A binder at this site on RL27, a ribosomal protein from Hepatospora eriocheir, faced two kinds of chemistry side by side: exposed valines on a helix, and a basic region of arginine and lysine. Greasy surface had to be covered without stranding the nearby charges. No binding was measured here; all structures and effects are predictions.

Target: MLFKQNMIVVINKGRHASRKAVILKVTEDRLLLGGISKIPTKVEDHMSAAEKRKAVKLLTFIKNMNISHVTPTRYVSELDFSKIPVDEVVNNVVSRTNAKEIMTKVFEDSFNNEKEKPVNKFLFSTLVISK

Starting design, an 88-residue helical minibinder: SRRRRIFERLERRLNRGYRAMSDDDQDDLIDRLARKMQRIKRRLFGAPEEEDDDELEREARREFEEIGDIFREYFREHPEVGREYYSQ

Backbone model:
């Protein structure tokens, strides 16, 4: 299976091991990944306002990784990351942070509005994470 | 323009130091570094054309010292990386 844009992968090494990510850009031996580090959790009545705000946040990361550090899946996301300047993000702190903000919004919109799609059930699931 | 050249020089220093860090330390520091650099960007490019470019440059370099402090502490804690970084 060839790696391609929008394919979902599982990271198998490093700080993000076990996390799921979407391929943003493919180069010869590296993948620019947009991944999820925290999915929103259930809001409960006993929570403070601060706890409720934290619970609904979706946290993301961007990382350029060697292809040997990821496992491909059959899932291909339909998420639109076209606003992300993929050619700049690898080497530029400000560009990467801006891209992370764009990516987080795209993931949040999909989580809130399209969670029931099979590809999104996999993407926003913790089932591949095991102890 | 002069303001653009000032910003680009500082941005190159930021990105060079950032790339020298480990992947995990990059992840820990990227938001903090970006916020500081974006503040510099807004000041340089948001200032009226009439404002003195010499004073803007001095201000930008003062703000950049906070970023420099992060790099100096990091390289003190990782001497092998610091030796490579400063030898260039």
């Amino acid at each position: 299976m060839l790696f391609k844009q929008n394919m979902i992968v599982v990271i198998n090494k490093g700080r993000h091991a076990s996390r799921k990510a979407v391929i943003l850009k493919v180069t010869e031996d590296r993948l620019l990944l947009g991944g999820i580090s925290k999915i929103p959790t259930k809001v409960e009545d006993h929570m403070s306002a601060a706890e409720k705000r934290k619970a609904v946040k979706l946290l993301t990361f961007i990382k350029n990784m060697n292809i040997s550090h990821v496992t491909p899946t059959r899932y291909v996301s339909e998420l639109d990351f076209s606003k992300i300047p993929v050619d700049e993000v690898v080497n530029n702190v400000v560009s990467r942070t801006n891209a992370k903000e764009i990516m987080t919004k795209v993931f949040e919109d999909s989580f809130n509005n399209e969670k029931e799609k099979p590809v999104n059930k996999f993407l926003f699931s913790t089932l591949v994470i095991s102890k | 323009s002069r303001r653009r050249r000032i910003f680009e020089r500082l941005e190159r220093r930021l990105n060079r130091g950032y790339r020298a860090m480990s992947d995990d330390d990059q992840d820990d520091l990227i938001d903090r570094l970006a916020r500081k650099m974006q503040r510099i960007k807004r000041r340089l490019f948001g200032a009226p054309e009439e404002e003195d470019d010499d004073e803007l440059e001095r201000e930008a370099r003062r703000e950049f010292e906070e970023i420099g402090d992060i790099f100096r502490e990091y390289f003190r804690e990782h001497p092998e990386v610091g030796r490579e970084y400063y030898s260039q």

Each step edited the template, meaning the best design so far, and was compared with it.

## Step 1: D27Q

Binder Asp27, on helix 2, formed salt bridges with target Arg15 and Lys63 and a hydrogen bond with His16. The glutamine variant ranked lower and had no reliable binding pose. A neutral amide probably could not replace the charge pairing.

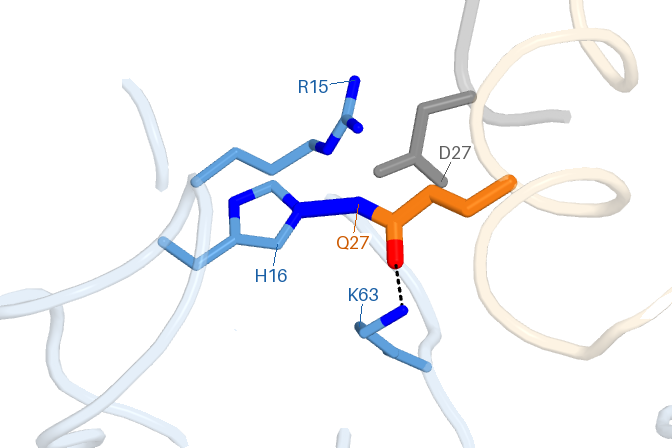
D27Q near target Arg15, His16 and Lys63, with the old side chain gray, the new one orange and target residues blue. Here and below, any dashes link polar atoms that lie close in one sampled model; the text follows the consensus of the predictions, so the two can differ.

## Step 2: R72S

Arg72, on binder helix 3, had no persistent contact with the target. Predicted binding was unchanged. Serine also stayed clear of the interface, and the edit was not kept.

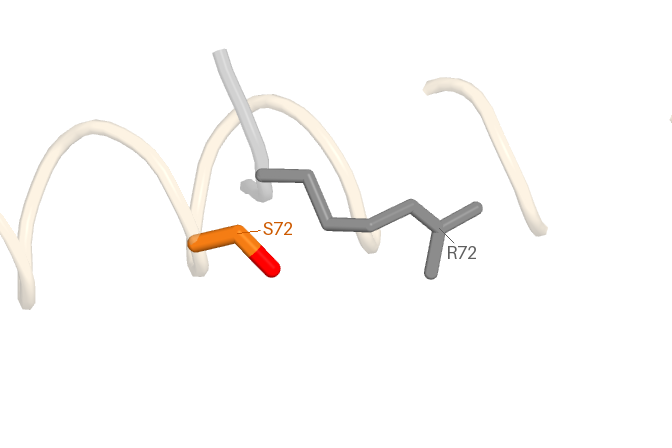
R72S, with no target residue close enough to draw.

## Step 3: I30A

Ile30, on binder helix 2, lay against target Val93 and Arg96. Predicted binding was greatly improved, and this variant became the template. Alanine still touched Arg96, while binder Asp24 gained a salt bridge to target Arg15, Asp31 a hydrogen bond to Thr97, and Ala34 contact with Val94. The smaller side chain probably let the helix settle more snugly.

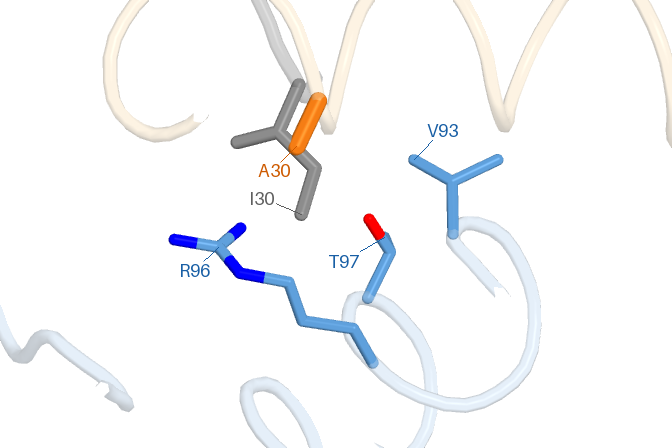
I30A beside target Val93, Arg96 and Thr97.

## Step 4: D31L

Binder Asp31 hydrogen-bonded to target Thr97 and paired with Lys100. Predicted affinity decreased sharply. Leucine only grazed Thr97, and binder Asp27 traded its salt bridge with target Lys63 for one with Arg15. A bulky hydrocarbon may have suited this polar spot poorly.

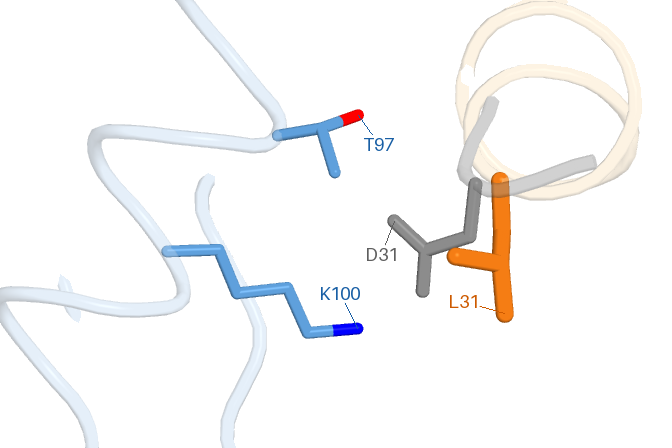
D31L near target Thr97 and Lys100.

## Step 5: L14V/Y18F/M37D

On binder helix 1, Leu14 and Tyr18 covered target Val93, with Tyr18 also hydrogen-bonding to Arg96; Met37, on helix 2, touched Val94. The combination was inferior by the score. Val14 kept its contact and Phe18 met target Asn92, Val93 and Arg96, but Asp37 hardly reached the valines. A charge beside hydrophobic surface was a plausible cost, though it was not tested alone.

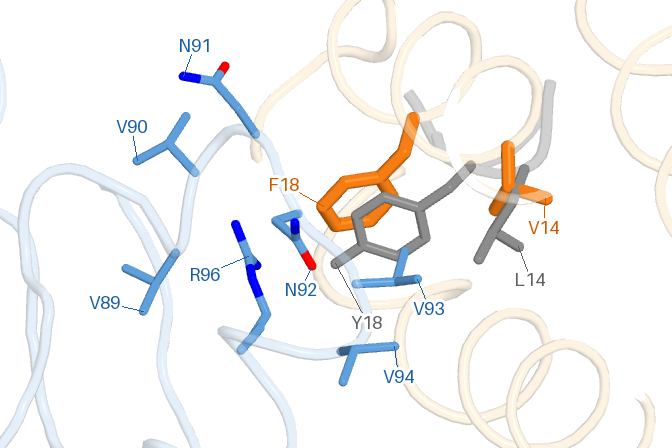
L14V and Y18F against the target stretch from Val89 to Arg96.

## Step 6: Y18G

Glycine replaced binder Tyr18, the ring contacting target Val93 and Arg96. The edit was predicted to be severely damaging. No dependable pose emerged, probably because glycine left Val93 less covered and loosened the helix.

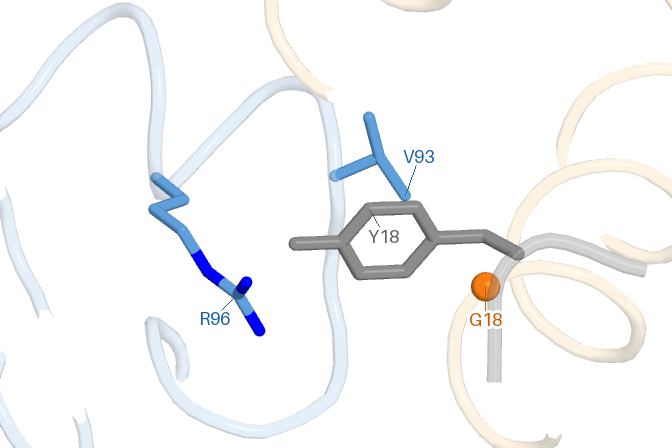
Y18G beside target Val93 and Arg96.

## Step 7: D27G

In this template, binder Asp27 engaged target His16, Lys63 and Arg96. The variant ranked far lower. Glycine scarcely brushed Arg96, and binder Ala34 and Met37 lost target Val94. Removing the carboxylate apparently unseated more of helix 2.

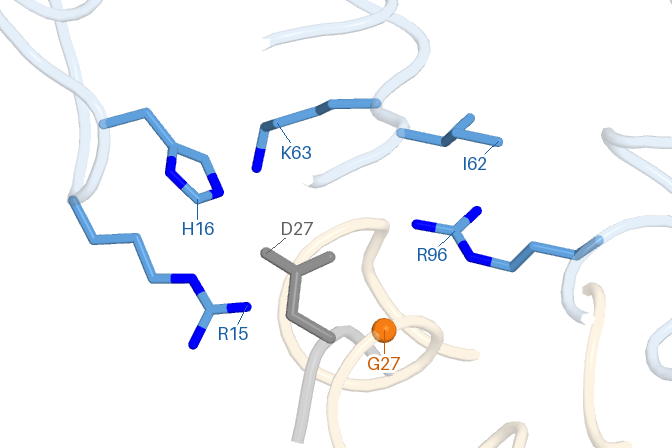
D27G with target Arg15, His16, Lys63 and Arg96.

## Step 8: Y18W/D23L/D31H

Binder Tyr18 contacted target Val93 and Arg96, Asp23 lay against Lys63, and Asp31 engaged Thr97 and Lys100. Predicted binding was reduced. Tryptophan spread onto target Asn91 and Asn92, but Leu23 and His31 made only glancing contacts. Losing acids near lysines may have outweighed the larger ring, though the effects could not be separated.

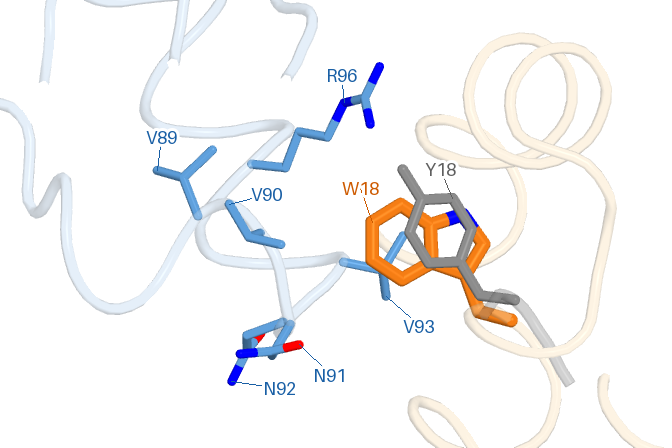
Y18W against the target stretch from Val89 to Arg96.

## Step 9: A30D

Binder Ala30 rested against target Arg96. With aspartate, predicted affinity decreased steeply, and the binder could not be placed with confidence. Despite the nearby arginine, this position was probably too tight for a carboxylate, which is also costly to strip of water.

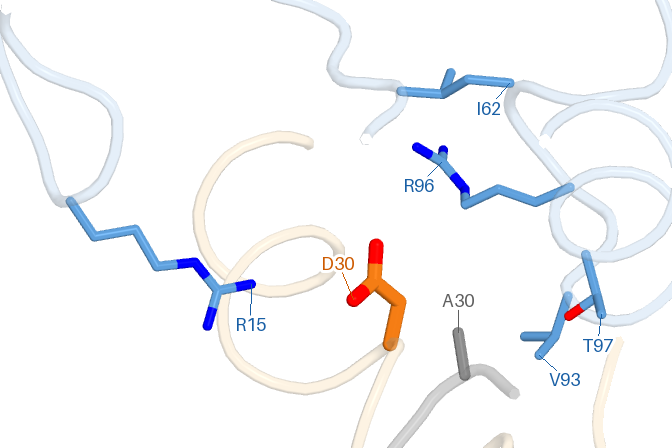
A30D among target Arg15, Val93, Arg96 and Thr97.

## Step 10: D24H

Binder Asp24, on helix 2, formed salt bridges with target Arg15 and Lys63, plus a backbone hydrogen bond with Arg15. Histidine ranked lower. It preserved the backbone bond and the packing against Arg15 but neither salt bridge, suggesting that the charge itself mattered.

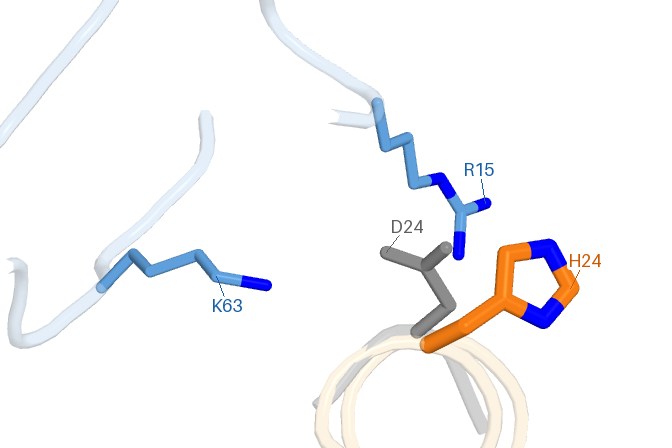
D24H near target Arg15 and Lys63.

## Step 11: Q26D

Binder Gln26, on helix 2, only skimmed target Arg96. The variant was far inferior by the score. Aspartate made slight contact with target Arg15, while binder Glu11, Tyr18 and Asp24 lost hydrogen bonds to Asn92, Arg96 and Arg15, respectively. The residue's own contacts did not explain so large a drop.

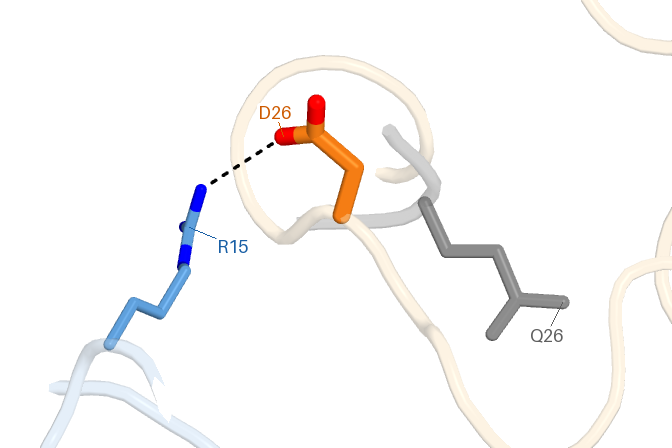
Q26D near target Arg15.

## Step 12: Y18F

This edit removed only the hydroxyl of binder Tyr18, which hydrogen-bonded to target Arg96 while covering Val93. It was predicted to be tolerated, ranking about level with the template, and was not kept. Phenylalanine contacted target Asn91, Val93 and Arg96. Set beside the glycine result, this suggested that the ring mattered more than its hydroxyl.

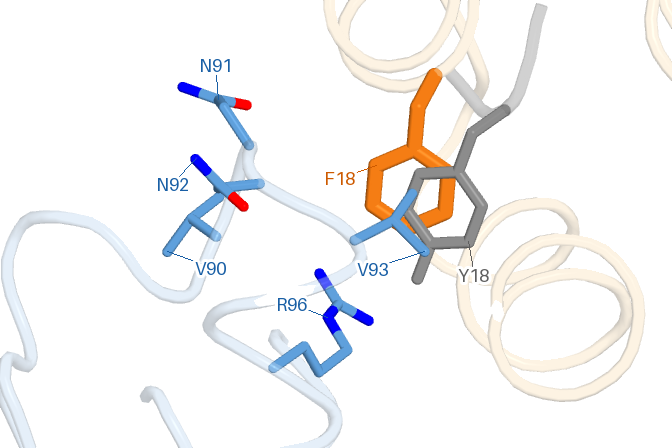
Y18F with target Asn91, Val93 and Arg96.

## Step 13: L14F

Binder Leu14 sat against target Val93. Phenylalanine greatly reduced predicted binding and left no credible pose. Valine had kept this contact in step 5, so the rigid ring was probably too large for the space.

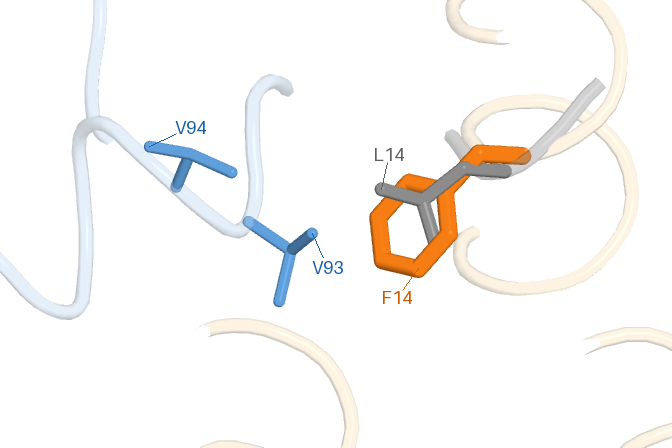
L14F laid onto the template's pose, beside target Val93 and Val94.

## Step 14: N15L/D24N/Q26A

Binder Asn15 touched target Asn92 and hydrogen-bonded to the Val93 backbone, Asp24 paired with Arg15 and Lys63, and Gln26 skimmed Arg96. The variant ranked much lower, and its placement was uncertain. Leucine could not supply the hydrogen bond, nor asparagine the charge; either loss may have contributed.

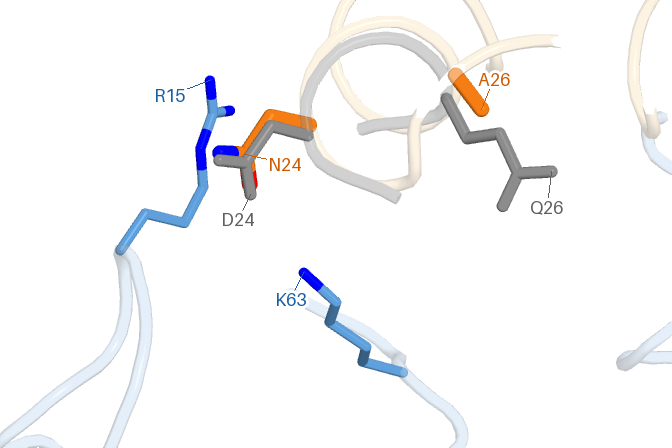
D24N and Q26A laid onto the template's pose, near target Arg15 and Lys63.

## Step 15: L14A/D27S/A30V

Binder Leu14 touched target Val93, Asp27 engaged His16, Lys63 and Arg96, and Ala30 met Arg96. Together the edits were predicted to be highly damaging, yielding no trustworthy pose. Reduced packing at 14, lost charge at 27 and renewed bulk at 30 were all possible causes.

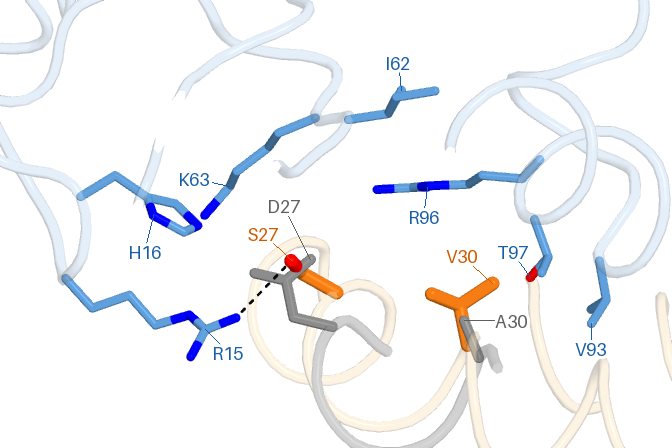
D27S and A30V with target Arg15, His16, Lys63, Val93 and Arg96.

## Step 16: E11D/L14F/D24S

Binder Glu11, on helix 1, hydrogen-bonded to target Asn92, Leu14 touched Val93, and Asp24 paired with Arg15 and Lys63. Predicted affinity decreased greatly, and the model settled on no convincing pose. L14F had done this alone, so little could be inferred about the other edits.

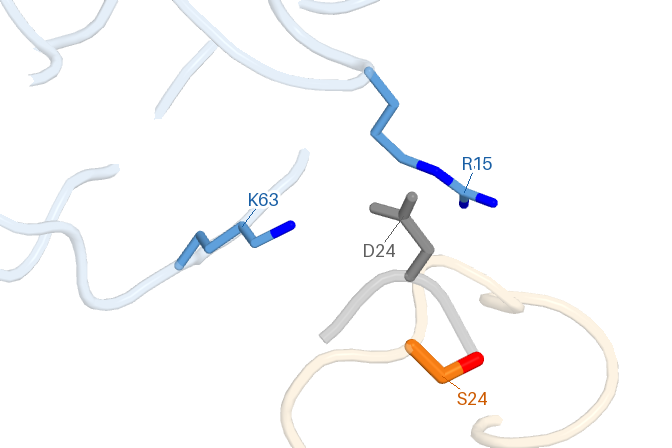
D24S laid onto the template's pose, near target Arg15 and Lys63.

## Step 17: R19F/D27E/D31A

Binder Arg19, on helix 1, touched target Asn91, Asp27 engaged His16, Lys63 and Arg96, and Asp31 met Thr97 and Lys100. The combination was superior by the score and became the template.

Phe19 lay across target Val90, Asn91, Asn92 and Arg96. Glu27 paired with Arg15 and Lys63, and both packed against and hydrogen-bonded to His16. Ala31 only grazed Thr97, and binder Tyr18 and Ala30 lost their hydrogen bond and packing, respectively, with target Arg96. Broader aromatic coverage and a longer acid may have helped, but no edit was isolated. Asp31 was dispensable in this setting, hinting that leucine's bulk had contributed to the loss in step 4.

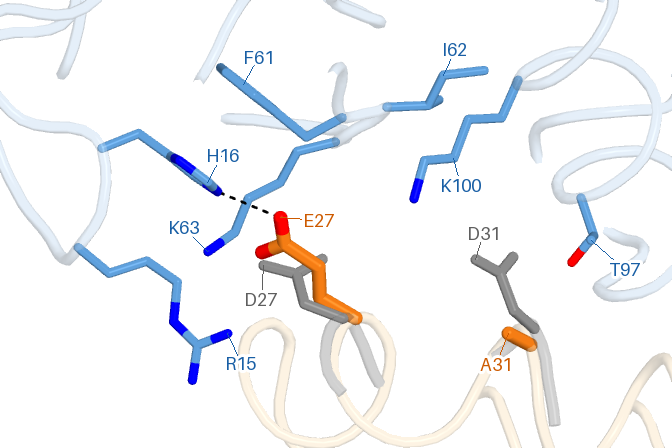
D27E and D31A with target Arg15, His16, Lys63, Thr97 and Lys100.

## Step 18: G82A

Gly82, on binder helix 4, made no lasting target contact. Predicted binding was essentially unchanged. Alanine likewise stayed off the interface, and the edit was not carried forward.

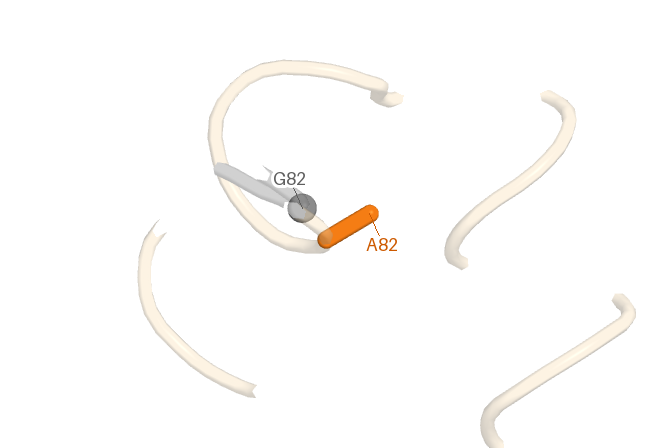
G82A, with no target residue within drawing range.

## The design and its target

The best design came from step 17 and carried R19F/D27E/I30A/D31A. It ranked far higher than the start, with a confidently predicted interface.

Final design: SRRRRIFERLERRLNRGYFAMSDDDQEDLAARLARKMQRIKRRLFGAPEEEDDDELEREARREFEEIGDIFREYFREHPEVGREYYSQ

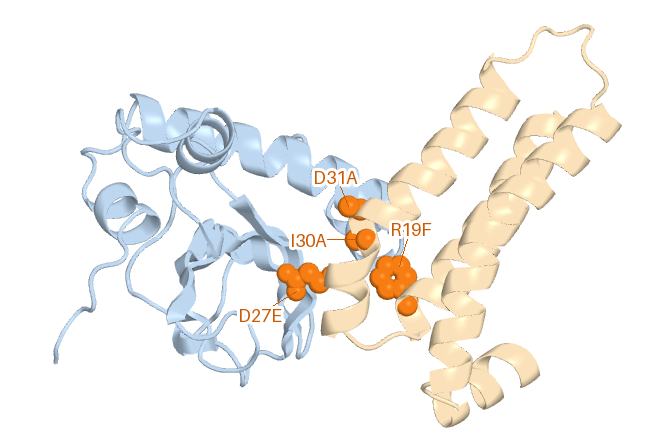
The final complex, with the target pale blue, the binder pale orange and side chains that differ from the start as orange spheres.

On binder helix 1, the predictions favored a moderate aliphatic side chain at 14 and an aromatic ring at 18, both over target Val93. The best design also laid Phe19 across target Val90 to Asn92 and Arg96, and kept the hydrogen bonds from Glu11 to Asn92 and from Asn15 to the Val93 backbone.

On helix 2, they favored acids at 24 and 27 facing target Arg15, His16 and Lys63, and a small alanine at 30, the clearest single gain. Binder Asp23 and Asp28 added salt bridges to target Arg30 and Arg15, while Ala34, Met37 and Gln38 covered Val94. Position 31 accommodated aspartate or, alongside other edits, alanine.

The predictions argued against neutralizing 24 or 27, removing the ring at 18, and placing phenylalanine at 14, isoleucine at 30 or leucine at 31. Even on this basic surface, extra acid was not always welcome: aspartate at either 26 or 30 sharply reduced predicted binding.